The target was a bacterial cupin with the sequence: MNDVVSPAIIAASLTEYWSPKVVAELDDSYVKVAKVLGTLVWHHHEFEDELFYILKGSLTIEMEKRTVVLQQGDSFVVPKGVRHNPIAAEECHIMLIERKSTLHTGDKQTEKTRSLAEQLTPVK

The starting design was a 67-residue minibinder with the sequence: GEEDKLSIPQLKRNIAFYKSFAALMAQAVKDGERDGQPKREVRAARKTATRAQGKYLRNKAALKRKQ

Computed backbone of the complex, before any changes:
Amino acid sequence: MNDVVSPAIIAASLTEYWSPKVVAELDDSYVKVAKVLGTLVWHHHEFEDELFYILKGSLTIEMEKRTVVLQQGDSFVVPKGVRHNPIAAEECHIMLIERKSTLHTGDKQTEKTRSLAEQLTPVK
Amino acid sequence: GEEDKLSIPQLKRNIAFYKSFAALMAQAVKDGERDGQPKREVRAARKTATRAQGKYLRNKAALKRKQ
Repeated sequence: MNDVVSPAIIAASLTEYWSPKVVAELDDSYVKVAKVLGTLVWHHHEFEDELFYILKGSLTIEMEKRTVVLQQGDSFVVPKGVRHNPIAAEECHIMLIERKSTLHTGDKQTEKTRSLAEQLTPVK
Repeated sequence: GEEDKLSIPQLKRNIAFYKSFAALMAQAVKDGERDGQPKREVRAARKTATRAQGKYLRNKAALKRKQ
């Protein structure tokens, strides 16, 4: 049931910022892509580690004790329980690997929150 | 420049964002140097800080030209 997937092409086709889309499954995790710009929100994932991989551009991840800048081709794992705030000063394309239960706004409910069903809706 | 094509509300939003972001990244550089973080990470933060400051100044100048 699996097709060859291009996360970079799919991310580039997205029209909504901060709206992750599932592109593959791996065990109990999803591989997702998102197009991002600006600031999301301070949040954490109590039970889920979250891997960020930069497909295009640059992403800053602000954390309470450390801030990191990820450039194209970089990856970084935000551990479960770590509060963080992703920031993209210019349009950035990211890939995420995280458990299927993960919501990108974490413990926060905002207008940017997307349900698991919304994340699974195919990108045309 | 490109900032001259933006509306006054857009310029004001950019000024606020880049001022805050430049300050954040300047602090990240200081913290990284203090804590002995890898040089690659400090350089990335510094490059980001410099670019953010430049964006702040360009948007501020463009706003001043429209007023």

The site lay mainly on the target's strands, at T60, E62, R66, T67, V68, V69, Q71, D74 and I87, and extended to loop residues G38, T39, A88, A89 and E90. The binder's first helix presented F17, Y18, F21, L24, M25 and A28, a largely nonpolar face. From its second helix, A44 rested on target V69, while R40, E41, R51 and K55 formed salt bridges. No experimental measurements were used, and all structures and binding effects described here were computational predictions. Each mutant was compared with the parent sequence, meaning the best design up to that point.

With A45L and R51H, binding was predicted to be better. On the second helix, A45 had only grazed target V69, whereas the longer leucine reached target T67. H51 replaced the salt bridge to target E90 with a hydrogen bond, and binder K55 lost its bridge to the same residue. Binder M25 shifted from target T67 to T60, Y18 settled against target A89, and loop residue Q37 gained a hydrogen bond to the target backbone at T67. A closer fit may have outweighed the lost charge pairs. Both changes were carried forward.

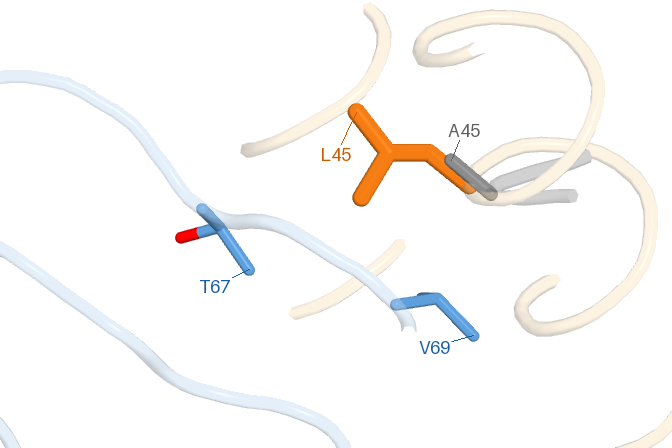
A45L beside target T67 and V69, with the old side chain in gray, the new one in orange and target residues in blue. These views use one predicted model apiece and draw its polar contacts as dashes; the text counts only contacts that most of the models share.

L24I and A28M were predicted to weaken binding greatly. In the parent sequence, these first-helix positions lay against target E62 and T67, respectively. The mutant could not be placed reliably, so crowding by the branched isoleucine or the much longer methionine remained only a possibility.

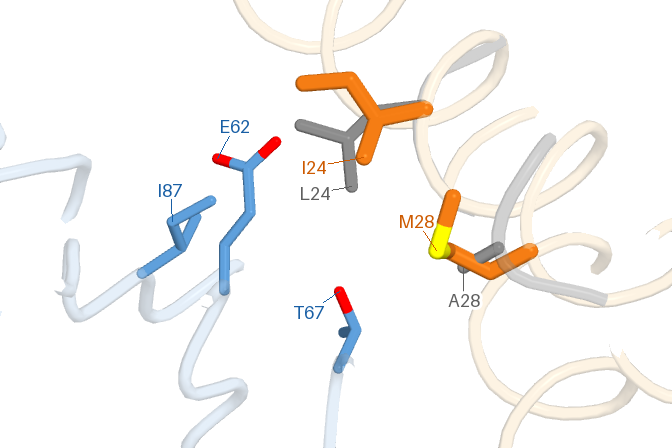
L24I and A28M with target E62, T67 and I87.

Introducing F21Q and M25E lowered the predicted affinity sharply. Binder F21 had spanned target T60, I87 and A89, with M25 beside it on T60. No dependable binding arrangement emerged, plausibly because polar and charged groups are costly to bury against methyl-rich side chains.

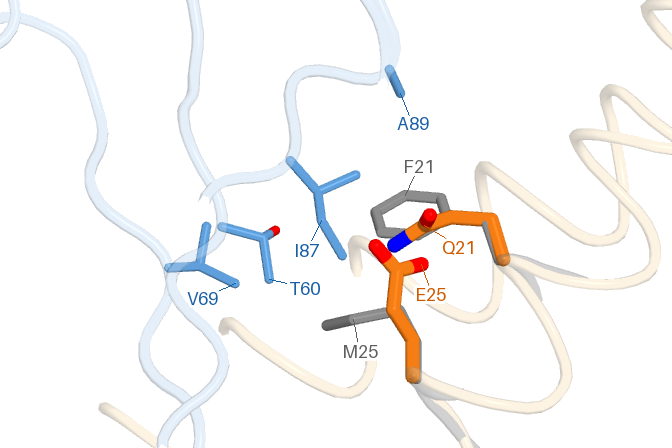
F21Q and M25E near target T60, I87 and A89, with the mutant laid onto the earlier design's pose.

The interaction made by the Y18F and E41L mutant was predicted to lose much of the parent sequence's strength. F18 still touched target A89 but lacked the hydroxyl that had bonded to its backbone. L41 could not replace the glutamate's salt bridge to target R66 and made no lasting contact. Binder T48 gained target V69, but the M25 contact and Q37 hydrogen bond disappeared. Either lost polar partner at the changed positions could have mattered.

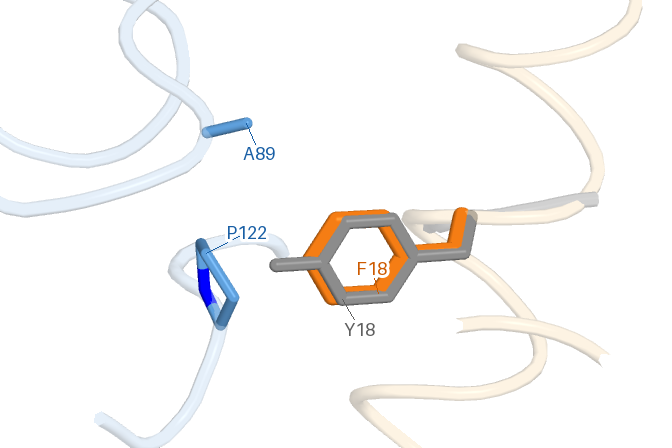
Y18F with target A89 and P122, with the old binder laid onto the new pose.

When L24F and A44R were made, binding was expected to be far poorer. F24 extended beyond target E62 to T67 and I87. R44 kept the alanine's contact with target V69, bonded to its backbone, touched Q71 and formed a salt bridge with D74. However, binder F17 lost target I87, Y18 lost its nonpolar contact with A89, and F21 lost T60. The larger side chains may have bought their contacts by displacing the aromatic cluster.

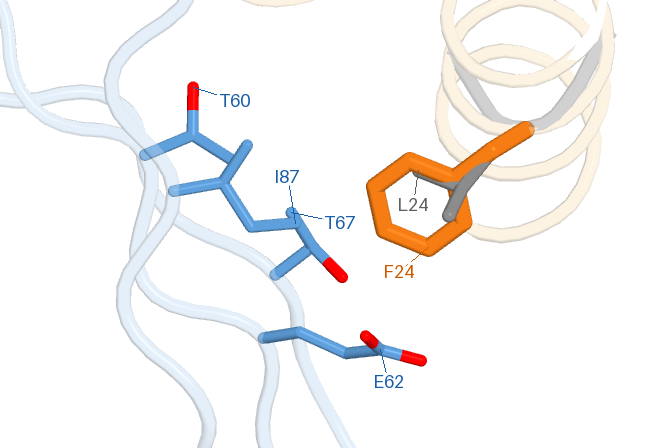
L24F with target T60, E62, T67 and I87, with the old binder laid onto the new pose.

F21M and A44P severely weakened predicted binding, and the complex was left uncertain. Methionine lacked the flat ring that had covered target T60, I87 and A89. Proline, replacing the alanine against target V69, removed a backbone hydrogen-bond donor and may have distorted the second helix.

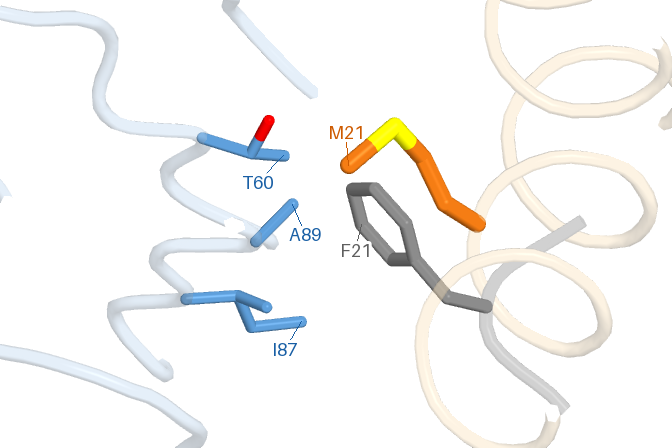
F21M with target T60, I87 and A89.

Placing L24K and E41Y in the binder brought a large fall in computed affinity. Lysine might have paired with target E62, which L24 had touched, but no credible pose supported this. Tyrosine also removed the charge that had complemented target R66.

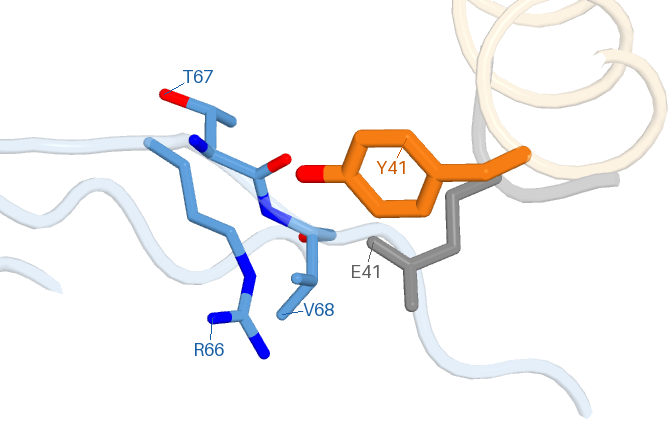
E41Y near target R66, T67 and V68, with the mutant laid onto the earlier design's pose.

The F21Y and Q37H mutant made a far weaker predicted interaction than the parent sequence. Y21 retained the phenylalanine's contacts and added a hydrogen bond to target T60, but binder M25 lost its hold on that threonine. H37 stayed against target R66 without reproducing the glutamine's backbone bond at T67. The new hydrogen bond apparently did not compensate.

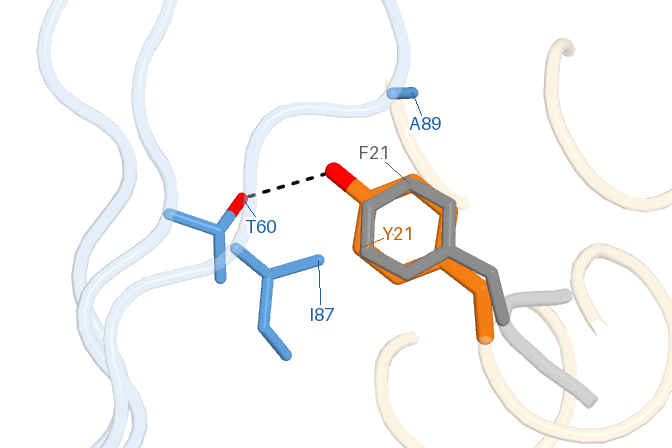
F21Y with target T60, I87 and A89.

With L24I and M25K, binding was likely to be much poorer according to the prediction, which gave no trustworthy arrangement. The leucine had rested on target E62 and the methionine on T60. Branching close to the helix backbone, or a charge beside the nonpolar cluster, could have disturbed this fit.

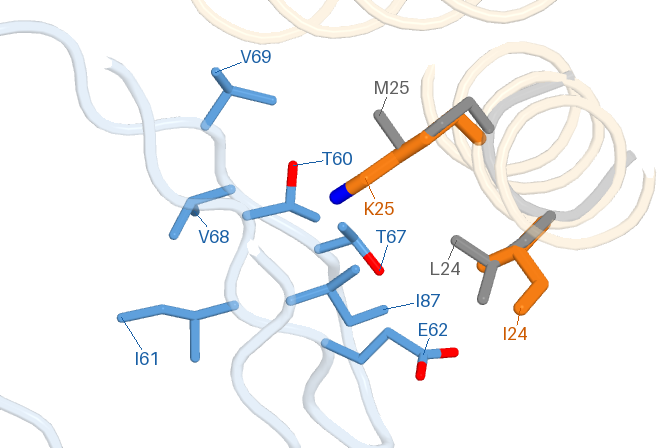
L24I and M25K near target T60, E62, T67 and I87, with the mutant laid onto the earlier design's pose.

F21Y and M25R were computed to weaken binding substantially. Both original residues had leaned on target T60, and the replacements brought a hydroxyl and a bulky charged group to that patch. The added polarity may have been unfavorable, although the binder's placement was too uncertain to show how.

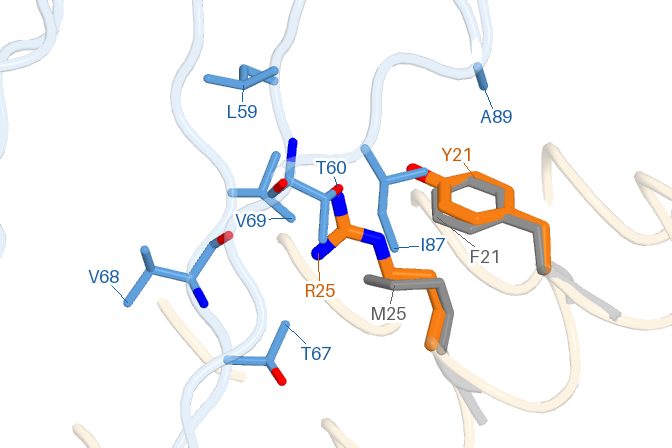
F21Y and M25R near target T60, I87 and A89, with the mutant laid onto the earlier design's pose.

Introducing F21Y and A44P reduced the modelled affinity greatly. Y21 again kept the ring contacts and bonded to target T60, while P44 remained on V69 and binder M25 gained T67. Yet binder Y18 no longer nestled against target A89, and Q37 lost its backbone bond. Contacts could thus survive at the changed positions while others loosened.

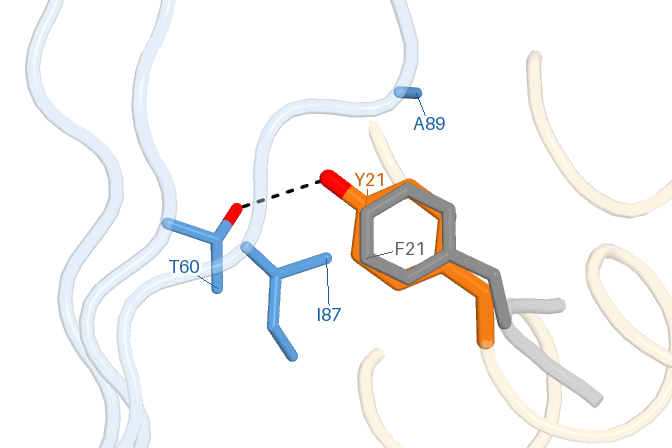
F21Y beside target T60, I87 and A89.

The interaction made by the F17V and A28V mutant was predicted to lose considerable strength, and its geometry was unresolved. Valine offered less reach than F17, which had covered target I87 and A89, but more bulk than A28 against target T67. It is also a relatively poor helix former, which may have counted at both positions.

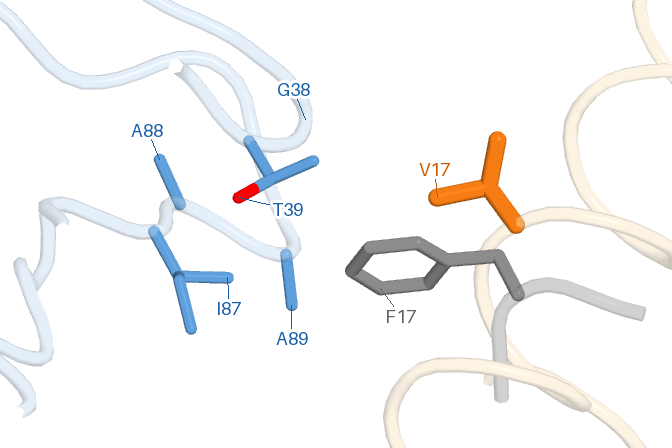
F17V with target G38, T39, I87, A88 and A89.

When F17I and M25T were made, binding was expected to be poorer. I17 no longer held target I87 and A89, and T25 no longer held T60, suggesting that both were too short. Binder Y18 exchanged its backbone bond at target A89 for a bond to E90, and binder L45 and T48 gained target V69, without making up the deficit.

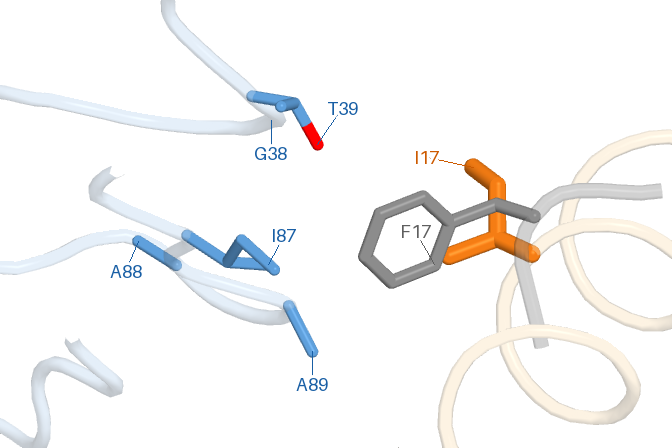
F17I with target G38, T39, I87, A88 and A89.

G1S and Y18F strengthened predicted binding. Neither residue at the binder's amino terminus made a persistent target contact. F18 stayed against target A89 while giving up the tyrosine's backbone hydrogen bond, so the contacts did not explain the gain. The result did suggest that the hydroxyl was dispensable, and that E41L, or its combination with Y18F, had caused the earlier loss. Both changes entered the parent sequence.

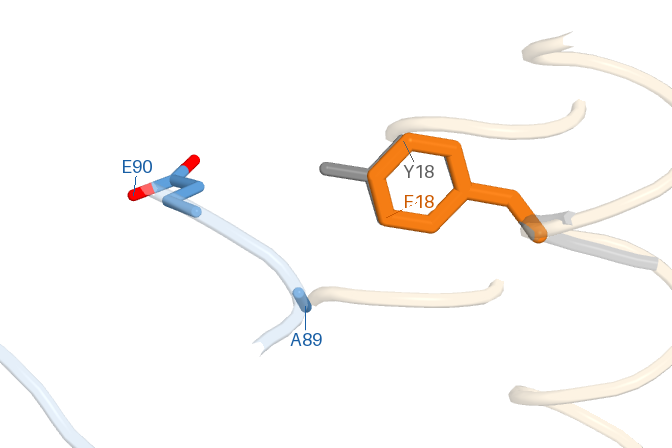
Y18F with target A89 and E90.

Introducing L45A and H51R, which restored the starting residues, lowered the predicted affinity. Binder R51 and K55 regained their salt bridges to target E90, but A45 gave up T67 and merely brushed V69. Binder M25 returned from target T60 to T67, F18 lost A89, and the Q37 backbone bond vanished. This reversal supported the value of L45 and H51 as a pair, without separating them.

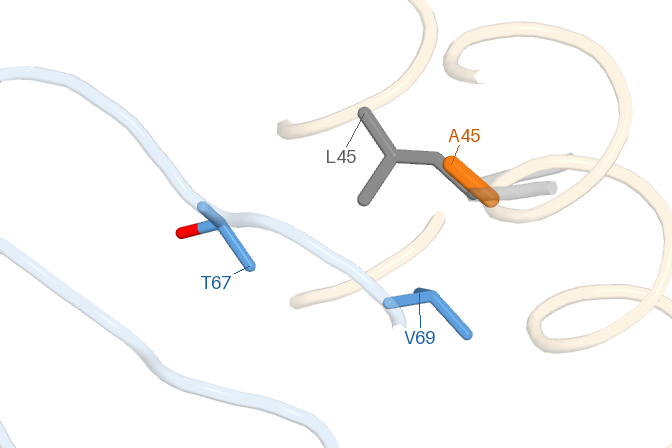
L45A with target T67 and V69.

The F21L and K55F mutant made a much weaker computed interaction, with no well-defined pose. On the second helix, K55 had been in only marginal contact with target E90. The smaller leucine in place of F21, which had bridged target T60, I87 and A89, was therefore the likelier cause, though it was not tested alone.

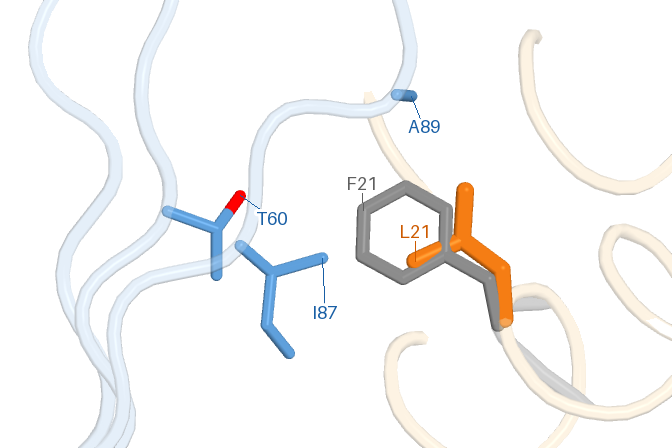
F21L near target T60, I87 and A89, with the mutant laid onto the earlier design's pose.

With A44K and K55E, binding was predicted to be far poorer, and the binder could not be positioned with confidence. A long, charged lysine may have fitted badly where alanine had met target V69, while the new glutamate could have been repelled by target E90.

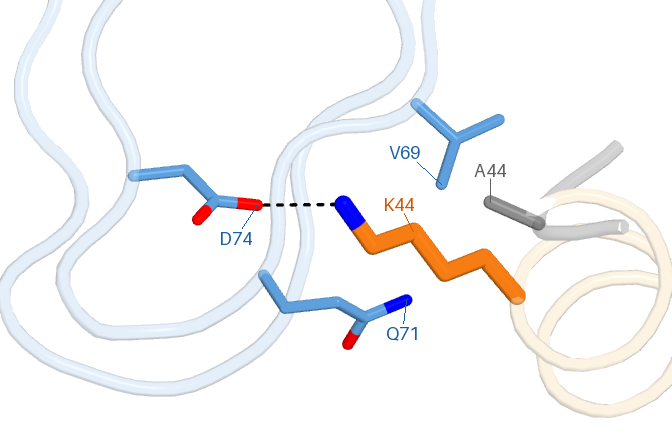
A44K with target V69, Q71 and D74.

F21Y and Q37L weakened modelled binding by a wide margin. Y21 kept the ring contacts and bonded to target T60, and binder M25 lost its contact there. L37 retained neither the glutamine's contact with target R66 nor its backbone bond at T67. Every mutant containing F21Y had fared very poorly, but always with a second change, so the hydroxyl's own cost remained uncertain.

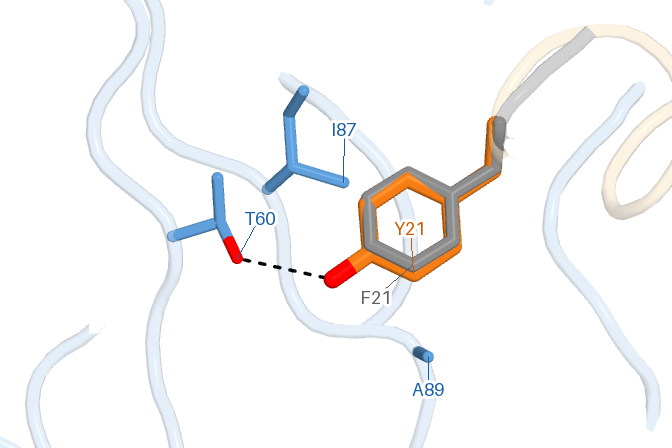
F21Y with target T60, I87 and A89, with the old binder laid onto the new pose.

Introducing A44I and K55M lowered the expected affinity. I44 extended from target V69 to Q71, while M55 lost the lysine's slight contact with E90. Binder R40 lost its salt bridge to target D74 and M25 left T60, perhaps because extra bulk at position 44 shifted the helices.

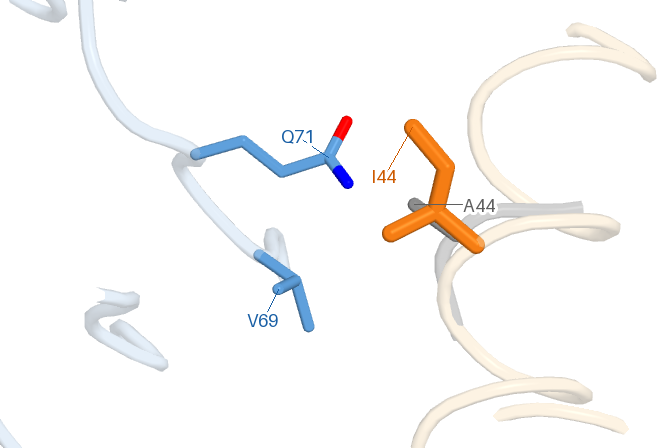
A44I with target V69 and Q71.

The best design overall carried G1S, Y18F, A45L and R51H. It was predicted to bind far better than the starting design, through a confidently modelled interface, and had the sequence: SEEDKLSIPQLKRNIAFFKSFAALMAQAVKDGERDGQPKREVRALRKTATHAQGKYLRNKAALKRKQ

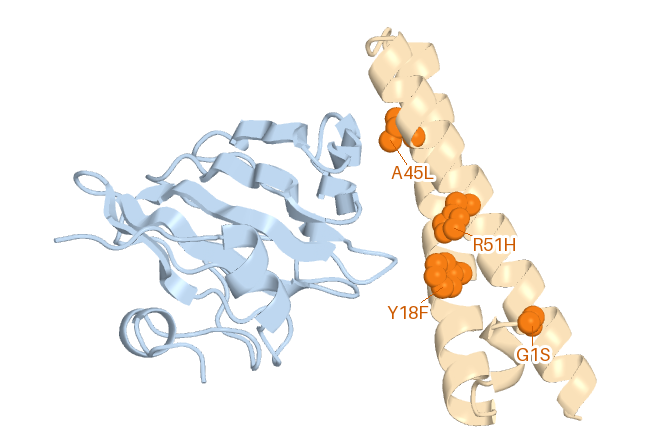
The final complex, with the target in pale blue, the binder in pale orange and side chains differing from the start as orange spheres.

Because changes came in pairs, preferences at single positions remained inferences. On the first helix, the predictions favored phenylalanines at binder positions 17, 18 and 21 over the patch formed by target T60, I87 and A89. These were supported by a flexible, nonpolar M25 on target T60, L24 on E62 and a small A28 on T67. Elsewhere they favored a small residue at binder position 44 against target V69, and L45 on target T67 together with H51 bonded to E90. The favored polar contacts also included binder Q37 to the target backbone at T67, R40 to target D74 and E41 to target R66.

The predictions argued against shrinking the rings at binder positions 17 and 21, adding polarity at 21 or 25, replacing L24, enlarging A28 or A44, putting proline in the second helix, and giving up Q37 or E41. Extra hydrogen bonds and salt bridges were not favored when they came at the expense of the close nonpolar fit.